# Side-chain replacements in a minibinder against a PIN family protein

The target was the putative toxin-antitoxin system toxin component, PIN family, from Candidatus Bathyarchaeota archaeon.

Target sequence: MKPRLVVDTNVLLSGIFFEKGNEAQVLKLVLEDRVGLLASLETLEELRETLARPKFHLSPPMSLAMFQAILGKCEVVLNTTEAEIRCRDKDDQKFLDCAHTGRADYLVTGDPDLLDMRQVGRTRILRAAELIRELKENGTRKRSDQGSLPKLKPSVREKHDRFD

Starting binder: MFRMIFLVIELIQELKDNGSDTEELKELIKYVYADVSQILEDIADDEDAEEEKEQAEEAMEALKEIYEELN

Computed backbone of the complex, before any changes:
Amino acid sequence: MKPRLVVDTNVLLSGIFFEKGNEAQVLKLVLEDRVGLLASLETLEELRETLARPKFHLSPPMSLAMFQAILGKCEVVLNTTEAEIRCRDKDDQKFLDCAHTGRADYLVTGDPDLLDMRQVGRTRILRAAELIRELKENGTRKRSDQGSLPKLKPSVREKHDRFD
Amino acid sequence: MFRMIFLVIELIQELKDNGSDTEELKELIKYVYADVSQILEDIADDEDAEEEKEQAEEAMEALKEIYEELN
Repeated sequence: MKPRLVVDTNVLLSGIFFEKGNEAQVLKLVLEDRVGLLASLETLEELRETLARPKFHLSPPMSLAMFQAILGKCEVVLNTTEAEIRCRDKDDQKFLDCAHTGRADYLVTGDPDLLDMRQVGRTRILRAAELIRELKENGTRKRSDQGSLPKLKPSVREKHDRFD
Repeated sequence: MFRMIFLVIELIQELKDNGSDTEELKELIKYVYADVSQILEDIADDEDAEEEKEQAEEAMEALKEIYEELN
């Protein structure tokens, strides 16, 4: 059962534009389907608008294509519930609402206002570095024969243990 | 950045396979190719960016192949 994350916009952007670092590792896990990426209409709209900002120097078609590629990796959370979330920063509320409604395991952010909350319901709020460390500990269990799949495909691709 | 660029190229391939409008897809490919070409030009003199140069060239070649298959 793979972890399900809400990831704030700045962490996603950092993973997109910088090849190294913990944010890049989070994005890599999303793209490899090692984690679930939850998003709501509100968080997706913020991502779309932010990718289109001129400071990233992407042509509009490239900006849209990157957005669509990320959207294709998302589990879209609908009908987000707002009432129980106690965030006073309205810009951060959409991530909390998405995590709450989608029952996220983690909310990944660098925002101190969110990090100071530490946990909301079942969702732990942590930095990309902390997430990577936590998933590295959990990922080491893949070695037990709980692997549901025999190694039938000759691993057309894979030696990647950069994460481990 | 190149991880996302290759994901965009995969999306372009899927759009082609699903029968998306050929002229719109060609235009998208031209914009993506131009953006990658600009990246390659920006790092051309950076001796420490050899892997990035290879990735840019690989991406441009993949885009060119898809473009020609649409003709």

All structures and outcomes here were computed, so every verdict is a prediction rather than an assay result.

## L11Q, Y31W and D35E

With L11Q, Y31W and D35E, predicted affinity fell below that of the starting design. Binder L11 had rested against target Q68 and A69, binder Y31 against target P61, and binder D35 had touched target M62 and hydrogen-bonded to the side chain and backbone of S59. The mutant could not be placed reliably, so its contacts were unknown. Glutamate keeps aspartate's charge, but its extra length may have spoiled the S59 geometry.

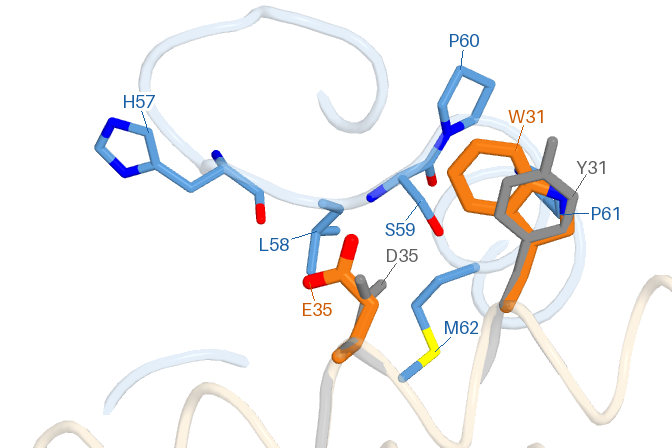
D35E and Y31W overlaid on the earlier pose near target S59, P61 and M62, with old side chains gray, new ones orange and target residues blue. Throughout, dashed lines are the polar contacts of just the one model drawn; only those that persist from model to model count as bonds in the text.

## F2S, R3F and L11M

F2S, R3F and L11M were predicted to impair binding. In the running best, the binder's F2 backbone hydrogen-bonded to target E19, and its R3 lay against target K28 and L31. Serine could in principle keep a backbone bond, but without a dependable pose the loss could not be traced to any one replacement.

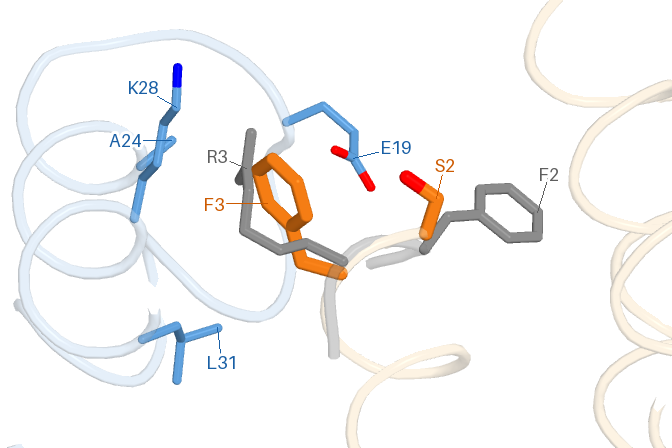
R3F and F2S overlaid on the earlier pose beside target E19, K28 and L31.

## M1I and E50Q

M1I with E50Q left predicted affinity about unchanged, and neither was kept. Like methionine, binder I1 touched target F17 and made backbone hydrogen bonds to I16 and E19, and it also reached M66. However, the pose shifted and binder L7 lost target L31, perhaps offsetting that gain. Position 50, in the binder's third helix, had no lasting target contact either way.

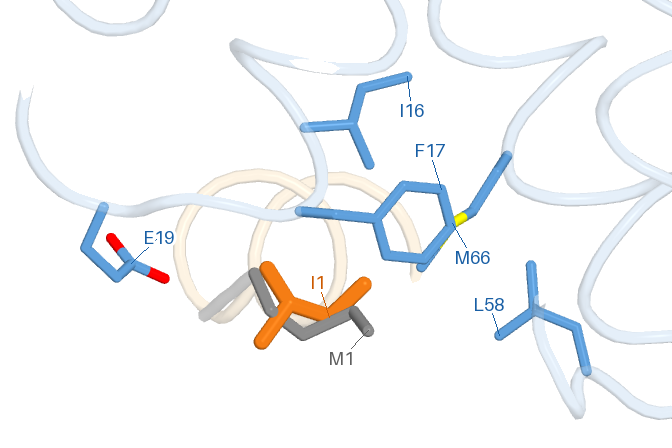
M1I among target I16, F17, E19 and M66.

## M1N and Y31F

Predicted binding was weaker with M1N and Y31F, and the pose was uncertain. Asparagine put a polar amide where binder M1 had met target F17, plausibly a poor match for an aromatic ring. Y31F removed only a hydroxyl from the binder ring beside target P61, but its effect was not isolated.

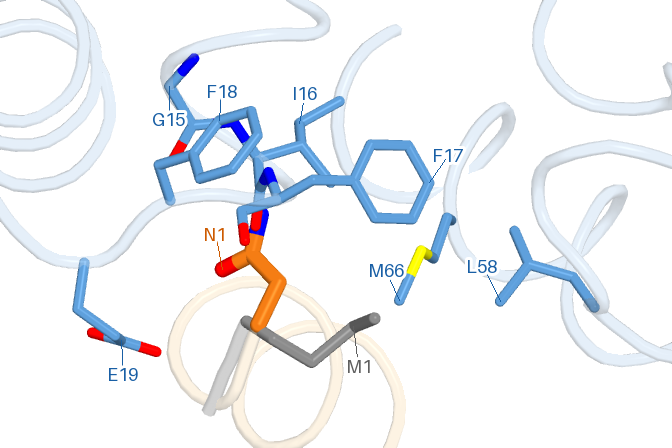
M1N overlaid on the earlier pose near target I16, F17 and E19.

## R3Q, V8F and L11E

The combination of R3Q, V8F and L11E was expected to hurt. Binder V8 had fitted against target A65 and M66, where a phenyl ring may have been too large. L11E also brought a charge to the contact with target Q68 and A69. No trustworthy pose emerged to test either idea.

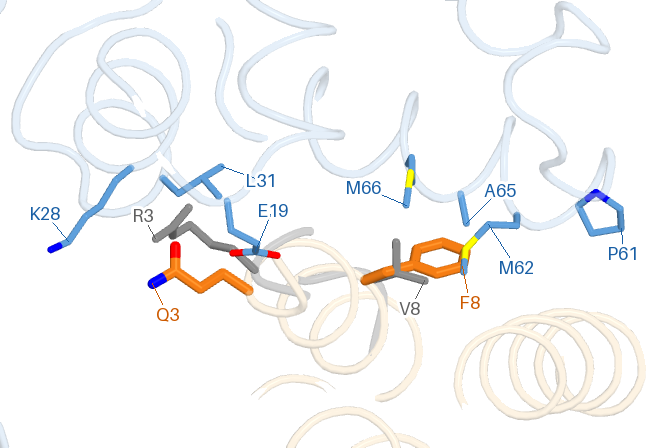
R3Q and V8F overlaid on the earlier pose by target K28, L31, A65 and M66.

## R3W and V32A

R3W plus V32A lowered predicted affinity. Tryptophan swapped the flexible binder arginine beside target K28 and L31 for a rigid double ring, while alanine shortened the second-helix residue that had touched target M62. Crowding or lost packing could have been responsible, but the modelled placement was too doubtful to say.

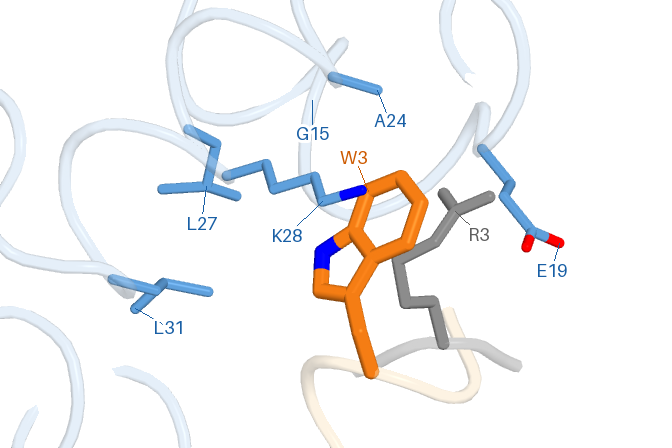
R3W near target E19, L27, K28 and L31.

## M1Y and I5M

For M1Y with I5M, predicted binding was weaker. Binder I5 had only grazed target M62 and M66, whereas M1 had both touched F17 and formed backbone bonds. A bulky tyrosine might have disturbed that anchor, though the mutant gave no reliable structure.

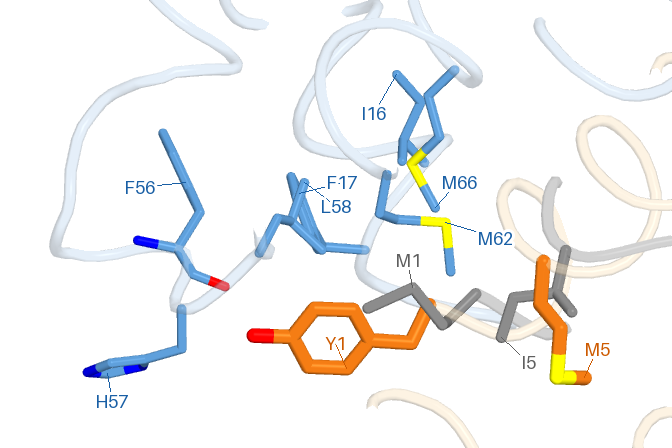
M1Y and I5M overlaid on the earlier pose around target F17, M62 and M66.

## M1F, V8I and L28H

M1F, V8I and L28H together were predicted to impair binding, with no well-defined pose. The mutant had a ring at the binder's N-terminus, an extra carbon facing target A65 and M66, and a more polar residue where binder L28 had met target P61. Any of these could have upset the nonpolar fit.

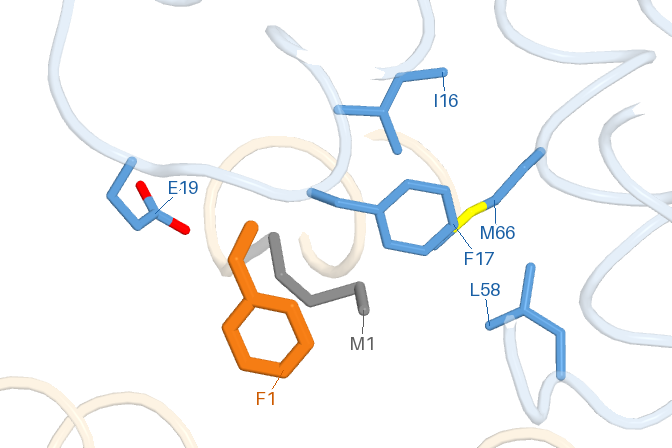
M1F overlaid on the earlier pose by target I16, F17 and M66.

## R3H, L7I and L11A

Predicted affinity fell with R3H, L7I and L11A, all in the binder's first helix. L7 had bridged target L31 and A69, and isoleucine moved its branch point closer to the backbone. Alanine removed most of the side chain that had covered target Q68 and A69. The new contacts could not be established.

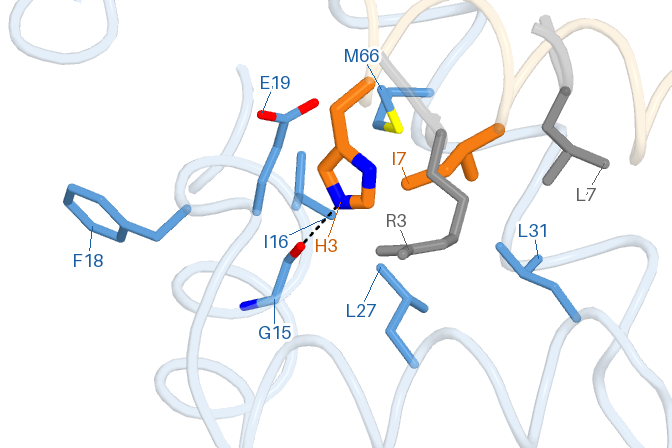
R3H and L7I with target E19, L27, L31 and M66.

## F2R and Y31F

F2R and Y31F were expected to hurt binding. An arginine near target E19 might seem attractive, but binder F2 had bonded to that residue through its backbone, and no credible pose supported a new salt bridge. Both mutants carrying Y31F had now lost ground, each with another replacement present. The starting design remained the running best.

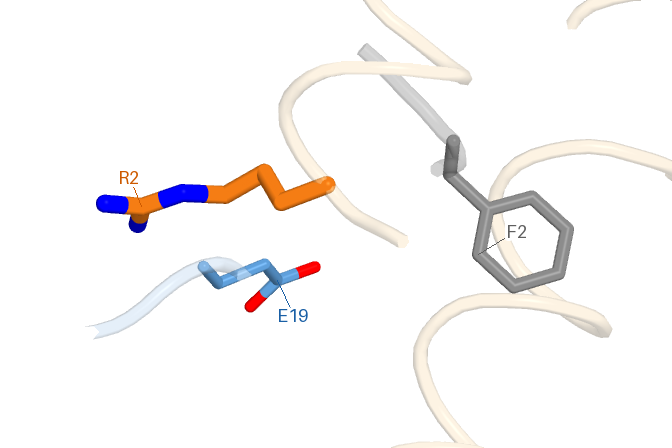
F2R beside target E19.

## R3E, L7M and V8Y

With R3E, L7M and V8Y, predicted binding weakened and the placement was unresolved. Glutamate at binder position 3 could have been attracted by target K28 but repelled by E19. Tyrosine, like phenylalanine earlier, may have overfilled the space that binder V8 occupied against target A65 and M66.

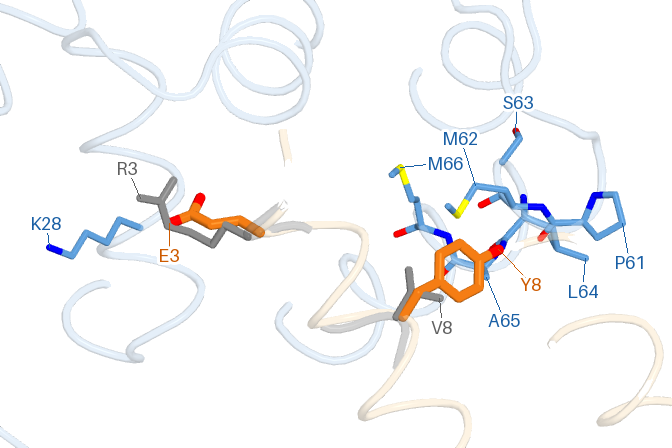
V8Y and R3E overlaid on the earlier pose near target K28, M62, A65 and M66.

## L7A and E57R

L7A and E57R raised predicted affinity sharply, and this mutant became the running best. Binder A7 kept the contact with target L31 but gave up A69, while position 57 in the third helix had no persistent target contact before or after.

The contacts alone did not explain so large a gain. A small residue may have let the first helix seat better, which would fit the poorer results of mutants carrying isoleucine or methionine there. The charge reversal at 57 could also have contributed indirectly.

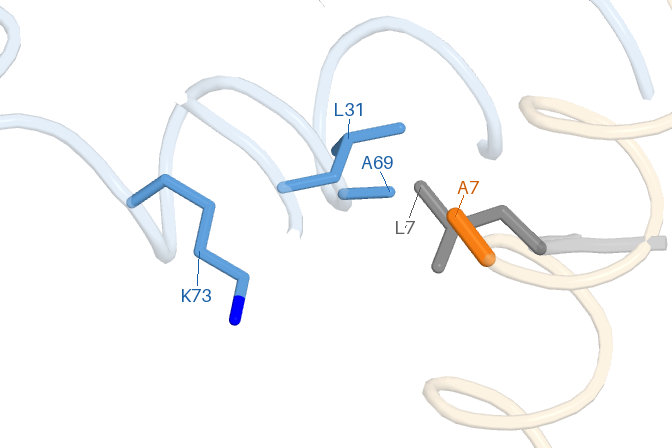
L7A facing target L31, A69 and K73.

## R3L, L15R and E50Q

R3L, L15R and E50Q were predicted to improve binding further, and all were carried forward. In the running best, binder R3 had a salt bridge and a backbone hydrogen bond to target E19. Leucine lost both but kept target K28 and L31 and added L27, suggesting a good match to those leucines and the lysine's hydrocarbon stem.

Binder R15 hydrogen-bonded to target Q68, where L15 had made no lasting contact, and Q50 stayed off the interface. The new packing and the new bond could each have helped.

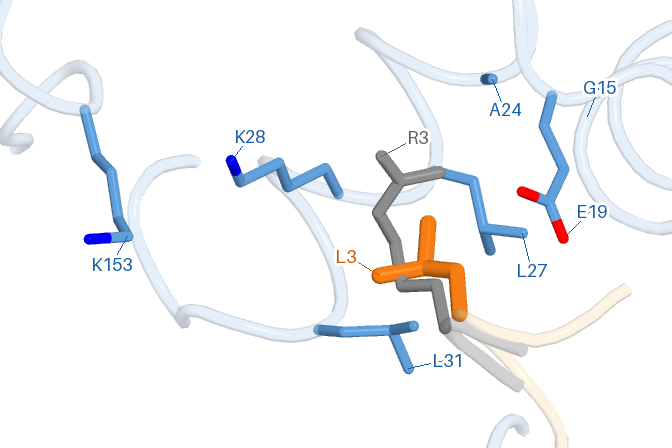
R3L among target E19, L27, K28 and L31.

## M1L and L3K

M1L with L3K made predicted binding weaker than in the new running best. Binder L1 kept its backbone bonds and touched target F17, a contact M1 had lost by this stage. Binder K3 formed a salt bridge with target E19 but no longer packed against L27, K28 or L31. An exposed ion pair was probably a poor trade for that nonpolar cover.

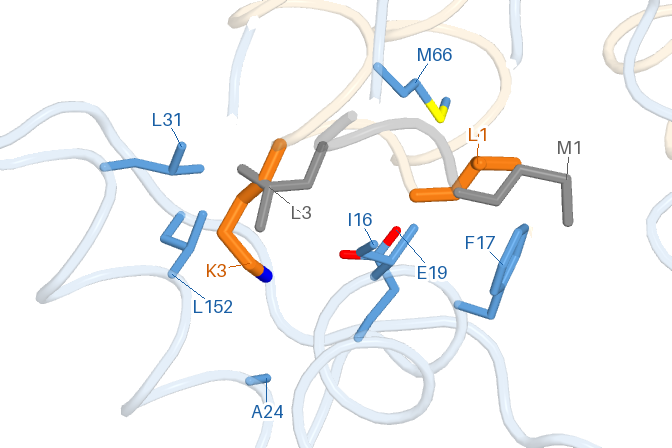
M1L and L3K near target F17, E19 and L31.

## F2K, L3F and D35N

Predicted affinity dropped steeply with F2K, L3F and D35N, and no convincing pose remained. Binder F2 had by now also been leaning on target E19, L3 had fitted against target L27, K28 and L31, and D35 had held target S59. A ring at position 3 or the loss of a charged hydrogen-bond acceptor at 35 could have been costly, but the effects were inseparable.

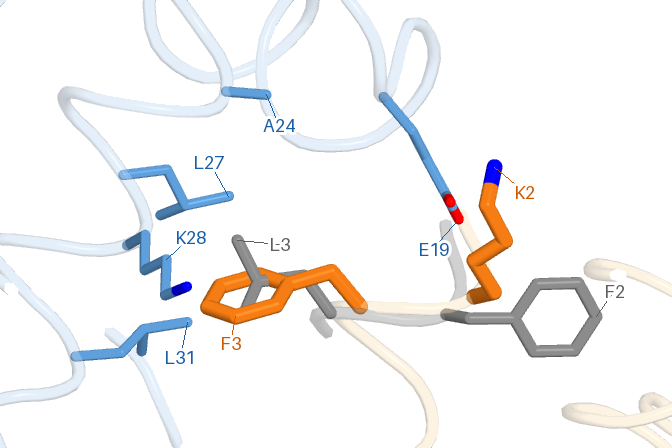
L3F and F2K overlaid on the earlier pose by target E19, L27, K28 and L31.

## M1I, I5V and K30Q

M1I, I5V and K30Q strengthened predicted binding, giving a new running best. Binder I1 retained both backbone bonds and added packing against target F17 and M66. Binder V5 settled onto target M62, which I5 had only brushed, and binder V8 gained M62 too. Position 30 made no steady contact with either side chain.

M1I had earlier been part of a neutral mutant, so any benefit may have depended on its surroundings, such as the smaller residues at 5 and 7.

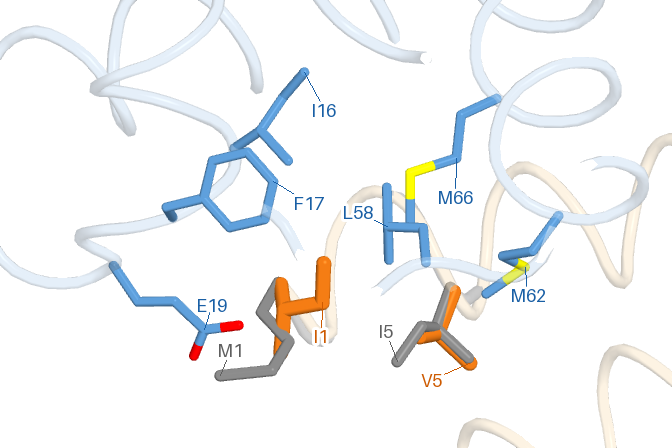
M1I and I5V with target F17, M62 and M66.

## I1Y, R15M and V32T

I1Y, R15M and V32T were expected to hurt badly. Binder Y1 kept the backbone bonds and target M66 but lost F17, and M15 lost the hydrogen bond to target Q68. Binder T32 still touched target M62, though with a more polar side chain. The pose also shifted, and binder L28 left target P61, so the damage probably extended across the interface.

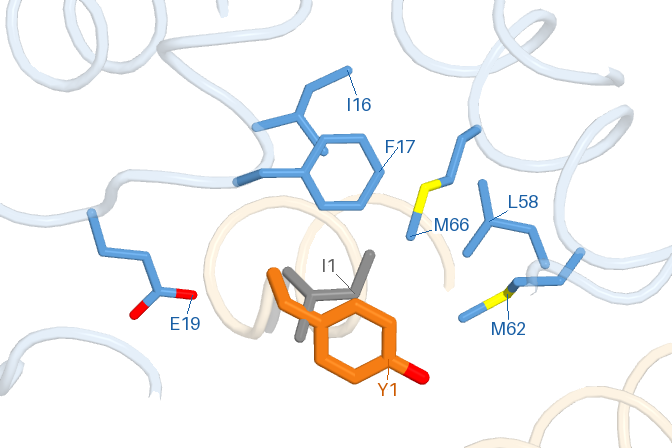
I1Y beside target I16, F17, E19 and M66.

## The resulting design and the target's preferences

The best design overall carried M1I, R3L, I5V, L7A, L15R, K30Q, E50Q and E57R. Its predicted binding was far stronger than the starting design's, and its interface was modelled with confidence.

Final binder: IFLMVFAVIELIQERKDNGSDTEELKELIQYVYADVSQILEDIADDEDAQEEKEQAREAMEALKEIYEELN

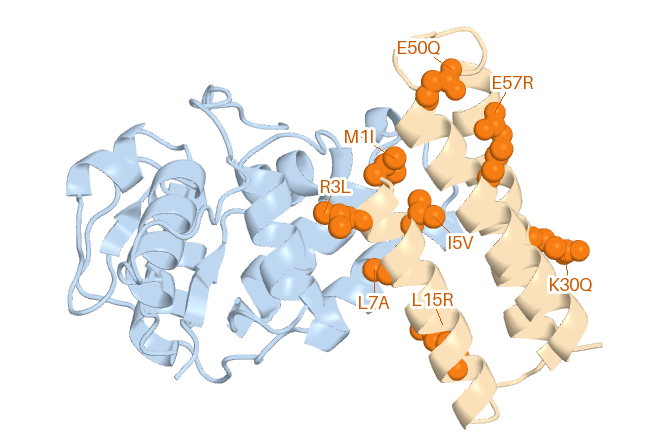
The whole final complex, with the target pale blue, the binder pale orange and side chains that differ from the start as orange spheres.

The predictions favored compact aliphatic side chains along the binder's N-terminus and first helix. Binder I1 met target F17 and M66, L3 covered L27, K28 and L31, and V5 and V8 shared M62. Alanine sufficed at 7, and L11 lay against target Q68 and A69. Binder M4, never replaced, sat centrally against target I16, L27, L31, M66 and I70. On the second helix, binder L28, Y31 and V32 supplied nonpolar cover for target P61, M62 and A65.

The favored polar contacts bordered this patch: backbone bonds from the binder's first two residues to target I16 and E19, arginine at 15 for target Q68, and aspartate at 35 for target S59.

The predictions argued against aromatic rings at binder positions 1, 3 and 8, and against trading the packing at 3 for a salt bridge. Every mutant that altered 2, 11, 28, 31, 32 or 35 also had weaker predicted binding. Since replacements always came in groups, these were trends rather than isolated effects.